Interviewer: The target is a DUF3024 domain-containing protein from Amycolatopsis: MAIPELALRQIERWCAQRVPEHLRDRLRVECRVRDGVVTIVELRTDDDSEQGIAQLRFDEFGIWSMLRSDGRGGWLADPDAPVASTPPPLLSEI

The starting nanobody, numbered sequentially, is: QVQLVESGGGLVQVGGSLRLSCVVSGSIGSLNTIGWYRQAPGKRREMVADILSTGSIFYAGSVKGRFTISRDNAKKTSYLQMNNVKPEDTGVYYCRLNDDDDYWGQGTQVTVSS

Predicted structure:
């Protein structure tokens, strides 16, 4: 269930570009990798709070799918979210 | 293809209030930031406020407590409520959208008179 290196770099680049440069010492969007799951979170450095954004999941067939944050530390399926063989179609729908 | 149009600028008395709007047309990338900036004659454009699509908000120290930024994602619109305005708030106010690319509106003039 290894995530392709190019796909991971696409996700990392997308995360790095979400926050305007002047805010990057106060706010970050991070991607956290565990097995075939990339968890995207927003981190505020001024109060150490974090907010889930999305999870991108890479399956055994090479297909990416997405869950959305429920705002309370949990994750919700979105039946209208795309599935794709690469991350960009999912990233554009977050 | 993305366009930003500011409105609501004009003349306002010191201590008064004014509300600016920024309407975004075209396709917007997910997880984005809308910001308000201002530029007085002879000065650099400065950040006033930012609001992320997640709801996170940041203000410049000079406007904190007096200005309020908000956004309506369904209408693709951001608002800047300017209260207790001061002469130093005079300038052209610009809306900025940051997603994969960086887009600016044409600006709307705010003039604070005594």
């Amino acid at each position: 269930m290894a995530i392709p290196e190019l796909a991971l770099r696409q996700i990392e680049r997308w995360c790095a570009q979400r926050v305007p440069e002047h805010l990057r010492d106060r706010l970050r969007v991070e991607c956290r990798v565990r097995d075939g799951v990339v968890t995207i979170v927003e981190l505020r450095t001024d109060d150490d709070s974090e907010q889930g954004i999305a999870q991108l999941r890479f399956d055994e067939f090479g297909i990416w799918s997405m869950l959305r944050s429920d705002g309370r530390g949990g994750w919700l399926a979105d039946p209208d979210a795309p599935v794709a063989s690469t991350p960009p179609p999912l990233l554009s729908e977050i | 293809q993305v366009q930003l149009v500011e409105s609501g600028g004009g003349l306002v008395q010191v201590g008064g209030s004014l509300r600016l709007s920024c309407v975004v047309s075209g396709s917007i990338g997910s997880l984005n930031t809308i910001g308000w900036y201002r530029q007085a004659p002879g000065k650099r454009r400065e950040m006033v406020a930012d609001i992320l699509s997640t709801g996170s908000i940041f203000y410049a120290g000079s406007v904190k407590g007096r200005f309020t930024i908000s956004r309506d994602n369904a209408k693709k619109t951001s608002y800047l409520q300017m209260n207790n305005v001061k002469p130093e708030d005079t300038g052209v106010y610009y809306c900025r959208l940051n997603d994969d690319d960086d887009y600016w509106g044409q600006g709307t003039q705010v003039t604070v008179s005594s």

Designer: All structures and binding effects here are predictions, not measurements, and may be mistaken.

Interviewer: What do the binder mutations p.Ser30Asp in CDR1 and p.Ser56Ala in CDR2 do?

Designer: This design is expected to be a much weaker binder, with no reliable pose. The serines hydrogen-bond to the target's Ile94 backbone and Glu42, respectively. Aspartate and alanine side chains cannot donate those bonds, which may explain it.

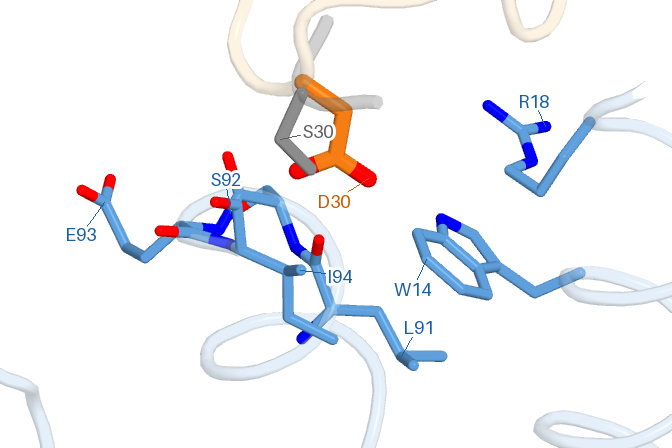
Binder p.Ser30Asp overlaid on the earlier pose, old side chain gray and new orange, with target Glu93 and Ile94 in blue. Throughout, dashed lines are the polar contacts of just the one model drawn; the text counts only contacts that most of the models share.

Interviewer: And p.Ser56Asn and p.Phe58Gly in CDR2, with p.Asn98Gln in CDR3?

Designer: Again a much weaker binder is expected, and its placement is uncertain. Glycine removes the ring lying against target Leu23, Arg26, Leu27 and Arg44, a plausible cost, though the mutations aren't separated. The starting design remains the reference.

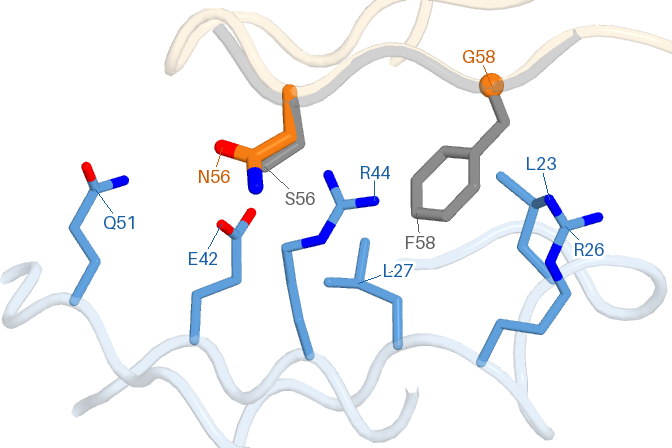
Binder p.Ser56Asn and p.Phe58Gly overlaid on the earlier pose, near target Leu23, Leu27 and Glu42.

Interviewer: What about p.Phe58Tyr with p.Asn98His?

Designer: That is expected to be a stronger binder and becomes the reference. Histidine keeps asparagine's contact with target Pro20 and adds a hydrogen bond to the Gln17 backbone. Tyrosine retains most of phenylalanine's packing, and binder Tyr37 gains a bond to target His22. The added bonds may account for the gain.

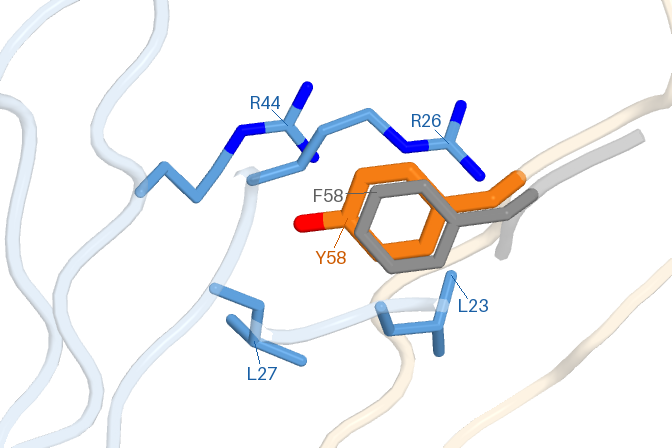
Binder p.Phe58Tyr beside target Leu23, Arg26 and Leu27.

Interviewer: How does p.Thr54Glu in CDR2 fare with p.His98Asp?

Designer: Expect a much weaker binder, without a dependable pose. Binder Thr54 hydrogen-bonds to target Glu42, so glutamate could bring like charges together. Aspartate probably also gives up histidine's bond to the target backbone.

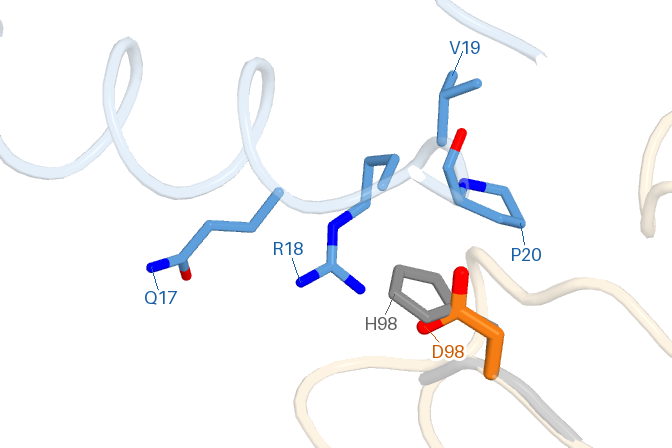
Binder p.His98Asp overlaid on the earlier pose, near target Gln17 and Pro20.

Interviewer: And p.Gly29His in CDR1, with p.His98Asn and p.Asp100Val in CDR3?

Designer: This too is expected to be a much weaker binder, and no clear pose emerges. Valine cannot keep binder Asp100's salt bridge to target Arg18. Position 98 merely returns to its starting residue, while the new histidine adds bulk where glycine grazes target Ser92.

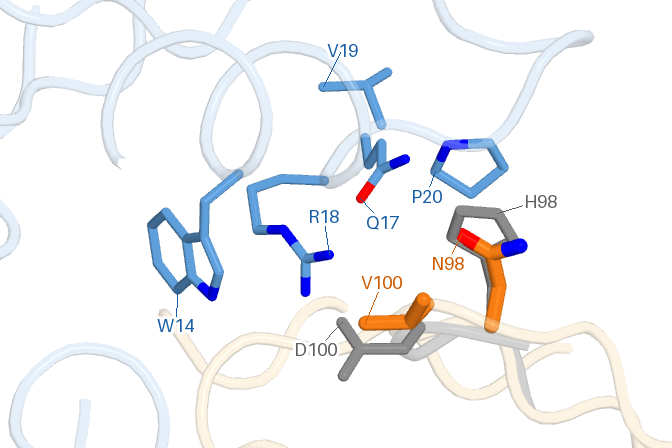
Binder p.His98Asn and p.Asp100Val near target Gln17, Arg18 and Pro20.

Interviewer: What follows from p.Thr54His with p.His98Leu?

Designer: A much weaker binder is predicted, in a shifted pose. Binder His54 rests on target Arg18 instead of bonding to Glu42 and Gln51. Leucine loses the bond to target Gln17 and only brushes Pro20 and His22. Several CDR1 contacts vanish too, suggesting the replaced polar residues help position the nanobody.

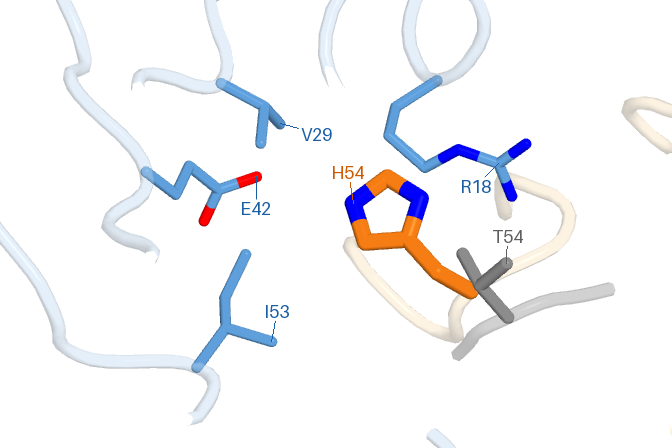
Binder p.Thr54His near target Arg18 and Glu42, with the old binder overlaid on the new pose.

Interviewer: And p.Ile57Val in CDR2 with p.His98Ile?

Designer: It is expected to be a weaker binder. Isoleucine at 98 still covers target Pro20, but its side chain cannot bond to Gln17, and binder Tyr58 leaves target Leu27. New contacts, including a bond from valine's backbone to target Arg44, apparently don't compensate.

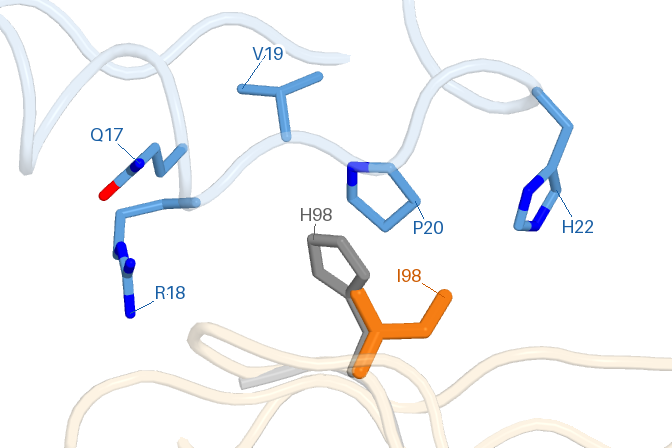
Binder p.His98Ile beside target Gln17 and Pro20.

Interviewer: What does p.Leu31Tyr in CDR1 do alone?

Designer: It is expected to make a much stronger binder, the new reference. Leucine contacts target Trp14, Arg18 and Ile53. Tyrosine gives up Trp14 but also reaches Val29, Ile94 and Glu42, hydrogen-bonding to the last. A large ring with a polar tip seems to suit this greasy patch bordered by an acid. Binder Ser30 meanwhile switches its bond from target Ile94 to Arg68.

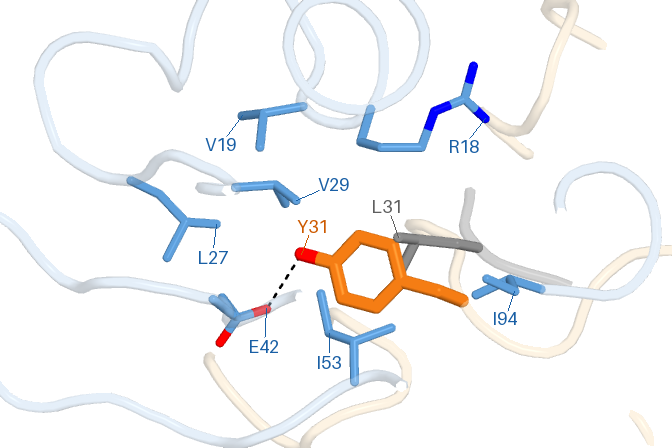
Binder p.Leu31Tyr among target Arg18, Val29, Glu42, Ile53 and Ile94.

Interviewer: How about p.Tyr31Pro, p.Ile57Met and p.Tyr58Asp?

Designer: The expectation is a much weaker binder, with no trustworthy placement. Both aromatic rings go, and aspartate would put charge beside target Leu23 and Leu27. Binder Ile57 has no consistent contact to lose.

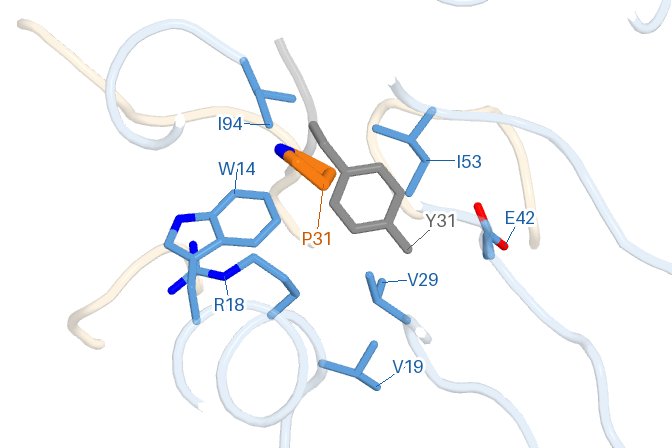
Binder p.Tyr31Pro near target Val29, Glu42 and Ile53.

Interviewer: And p.Asp99Ser in CDR3?

Designer: It is expected to be a comparable binder, so the reference stays. Either residue bonds to target Arg18 through its own backbone, which probably explains why the side chain matters little.

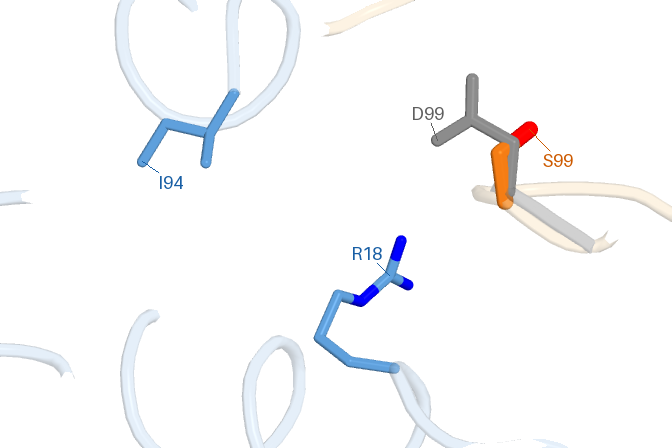
Binder p.Asp99Ser with target Arg18 and Ile94.

Interviewer: What of p.Thr33Ile in CDR1, with p.Ile57Ala and p.Tyr58Asn?

Designer: That design is expected to be a much weaker binder, its pose unresolved. Small, polar asparagine is probably a poor substitute for the ring against target Leu23, Arg26 and Leu27. Isoleucine might also crowd target Pro20, where threonine sits.

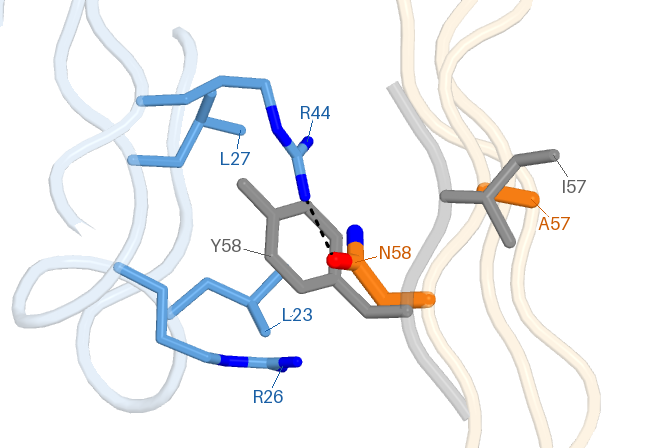
Binder p.Tyr58Asn and p.Ile57Ala near target Leu23, Leu27 and Arg44.

Interviewer: And p.Ser56Gln, p.Tyr58Phe and p.Asp99Ala?

Designer: Together they are expected to give a stronger binder, and all carry forward. Glutamine trades serine's bond to target Glu42 for one to Arg44, and lies against Leu27 and Arg44. The other two mutations preserve their contacts, so glutamine's longer reach is a plausible cause, though it isn't isolated.

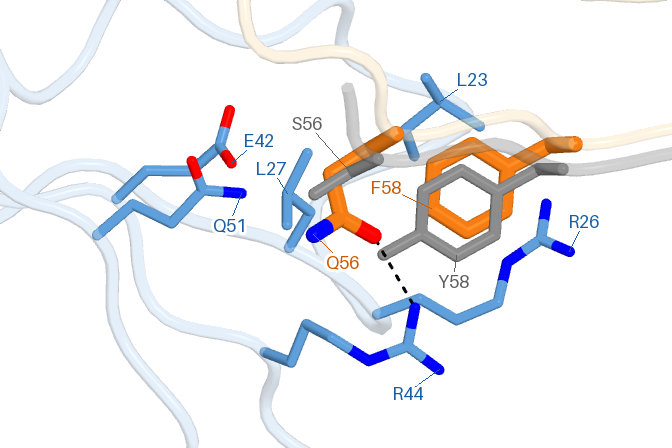
Binder p.Tyr58Phe and p.Ser56Gln beside target Leu27, Glu42 and Arg44.

Interviewer: What happens with p.Ser30Arg, p.Tyr31Leu and, in CDR2, p.Asp50Gln?

Designer: They are expected to yield a much weaker binder that cannot be placed reliably. Leucine undoes the tyrosine gain, and arginine could repel target Arg68, serine's bonding partner. Glutamine may also disturb aspartate's bond to target His22.

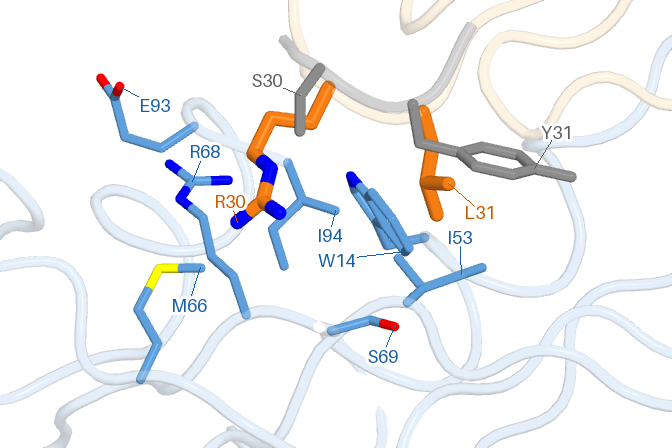
Binder p.Tyr31Leu and p.Ser30Arg overlaid on the earlier pose, near target Ile53, Arg68 and Glu93.

Interviewer: And p.Tyr31Phe, p.Phe58Val and p.Asp100Ser?

Designer: Here a much weaker binder is expected. Phenylalanine keeps most of tyrosine's packing but lacks the hydroxyl for target Glu42. Valine misses target Leu27, and serine forfeits the salt bridge to target Arg18. These losses seem to outweigh new contacts with target His22 and the Ile94 backbone.

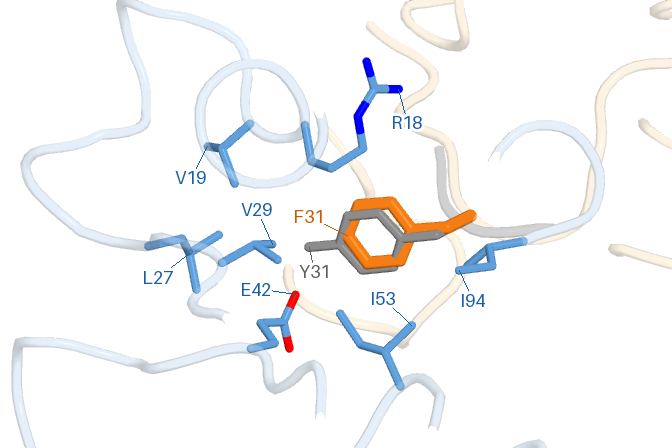
Binder p.Tyr31Phe among target Arg18, Glu42 and Ile94.

Interviewer: How does p.Leu52Ile in CDR2 compare?

Designer: It is expected to be about as strong a binder, and leucine stays. These equally sized hydrophobic residues both rest against target Leu27.

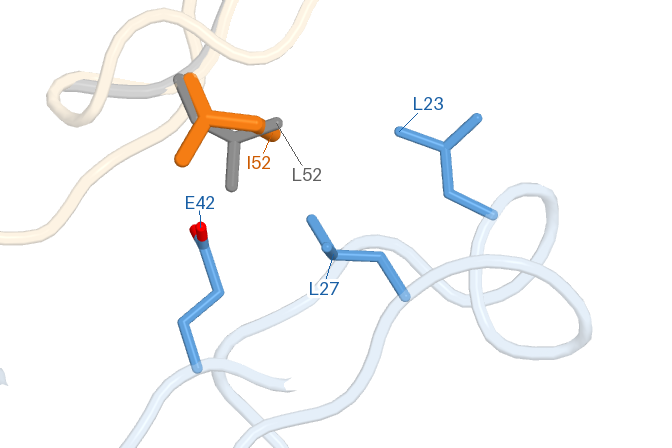
Binder p.Leu52Ile near target Leu23, Leu27 and Glu42.

Interviewer: And p.Thr54Glu, p.His98Tyr and p.Ala99Asp?

Designer: This is expected to be a weaker binder. Tyrosine keeps the bond to target Gln17, adds one to Arg24 and packs more widely. But glutamate meets target Glu42 without threonine's hydrogen bond, and aspartate only skims target Arg18. Repulsion between the glutamates may mask any benefit from tyrosine.

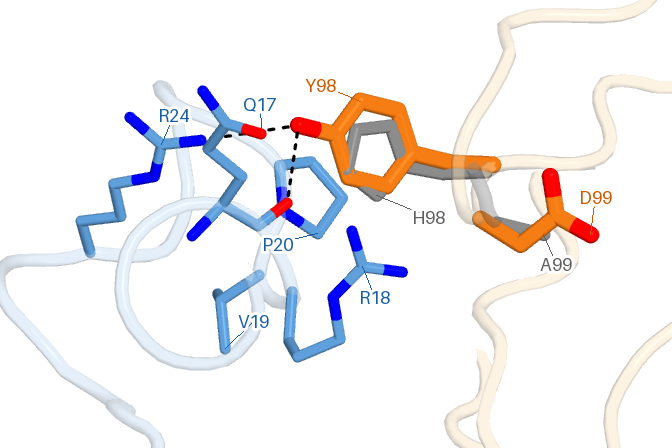
Binder p.His98Tyr and p.Ala99Asp near target Gln17, Arg18 and Arg24.

Interviewer: Which design comes out best?

Designer: The one carrying p.Leu31Tyr, p.Ser56Gln, p.Asn98His and p.Asp99Ala. It has a confidently modelled interface and is expected to be a much stronger binder than the start: QVQLVESGGGLVQVGGSLRLSCVVSGSIGSYNTIGWYRQAPGKRREMVADILSTGQIFYAGSVKGRFTISRDNAKKTSYLQMNNVKPEDTGVYYCRLHADDDYWGQGTQVTVSS

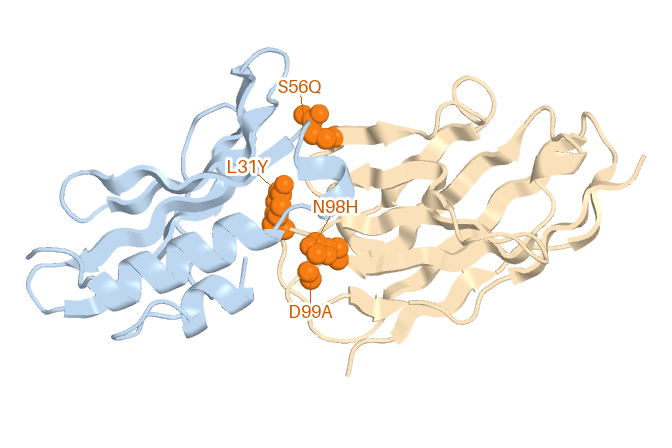
The final complex, target pale blue and binder pale orange, with side chains that differ from the start as orange spheres.

Interviewer: So what does this target want from a binder?

Designer: The predictions most clearly favor tyrosine at binder position 31, packing against target Val29, Ile53 and Ile94 while bonding to Glu42. Combined mutations also point to an aromatic ring at 58 for target Leu23 and Leu27, histidine at 98 for the target's Gln17 backbone, glutamine at 56 for target Arg44, and aspartate at 100 for target Arg18. Small hydroxyl residues appear to suit 30 and 54, whereas 99 tolerates serine or alanine and 52 accepts isoleucine.

They disfavor designs with an acid at 54 facing target Glu42, a charge at 30, an aliphatic residue at 98, or no ring at 58, although each of those changes comes bundled with others.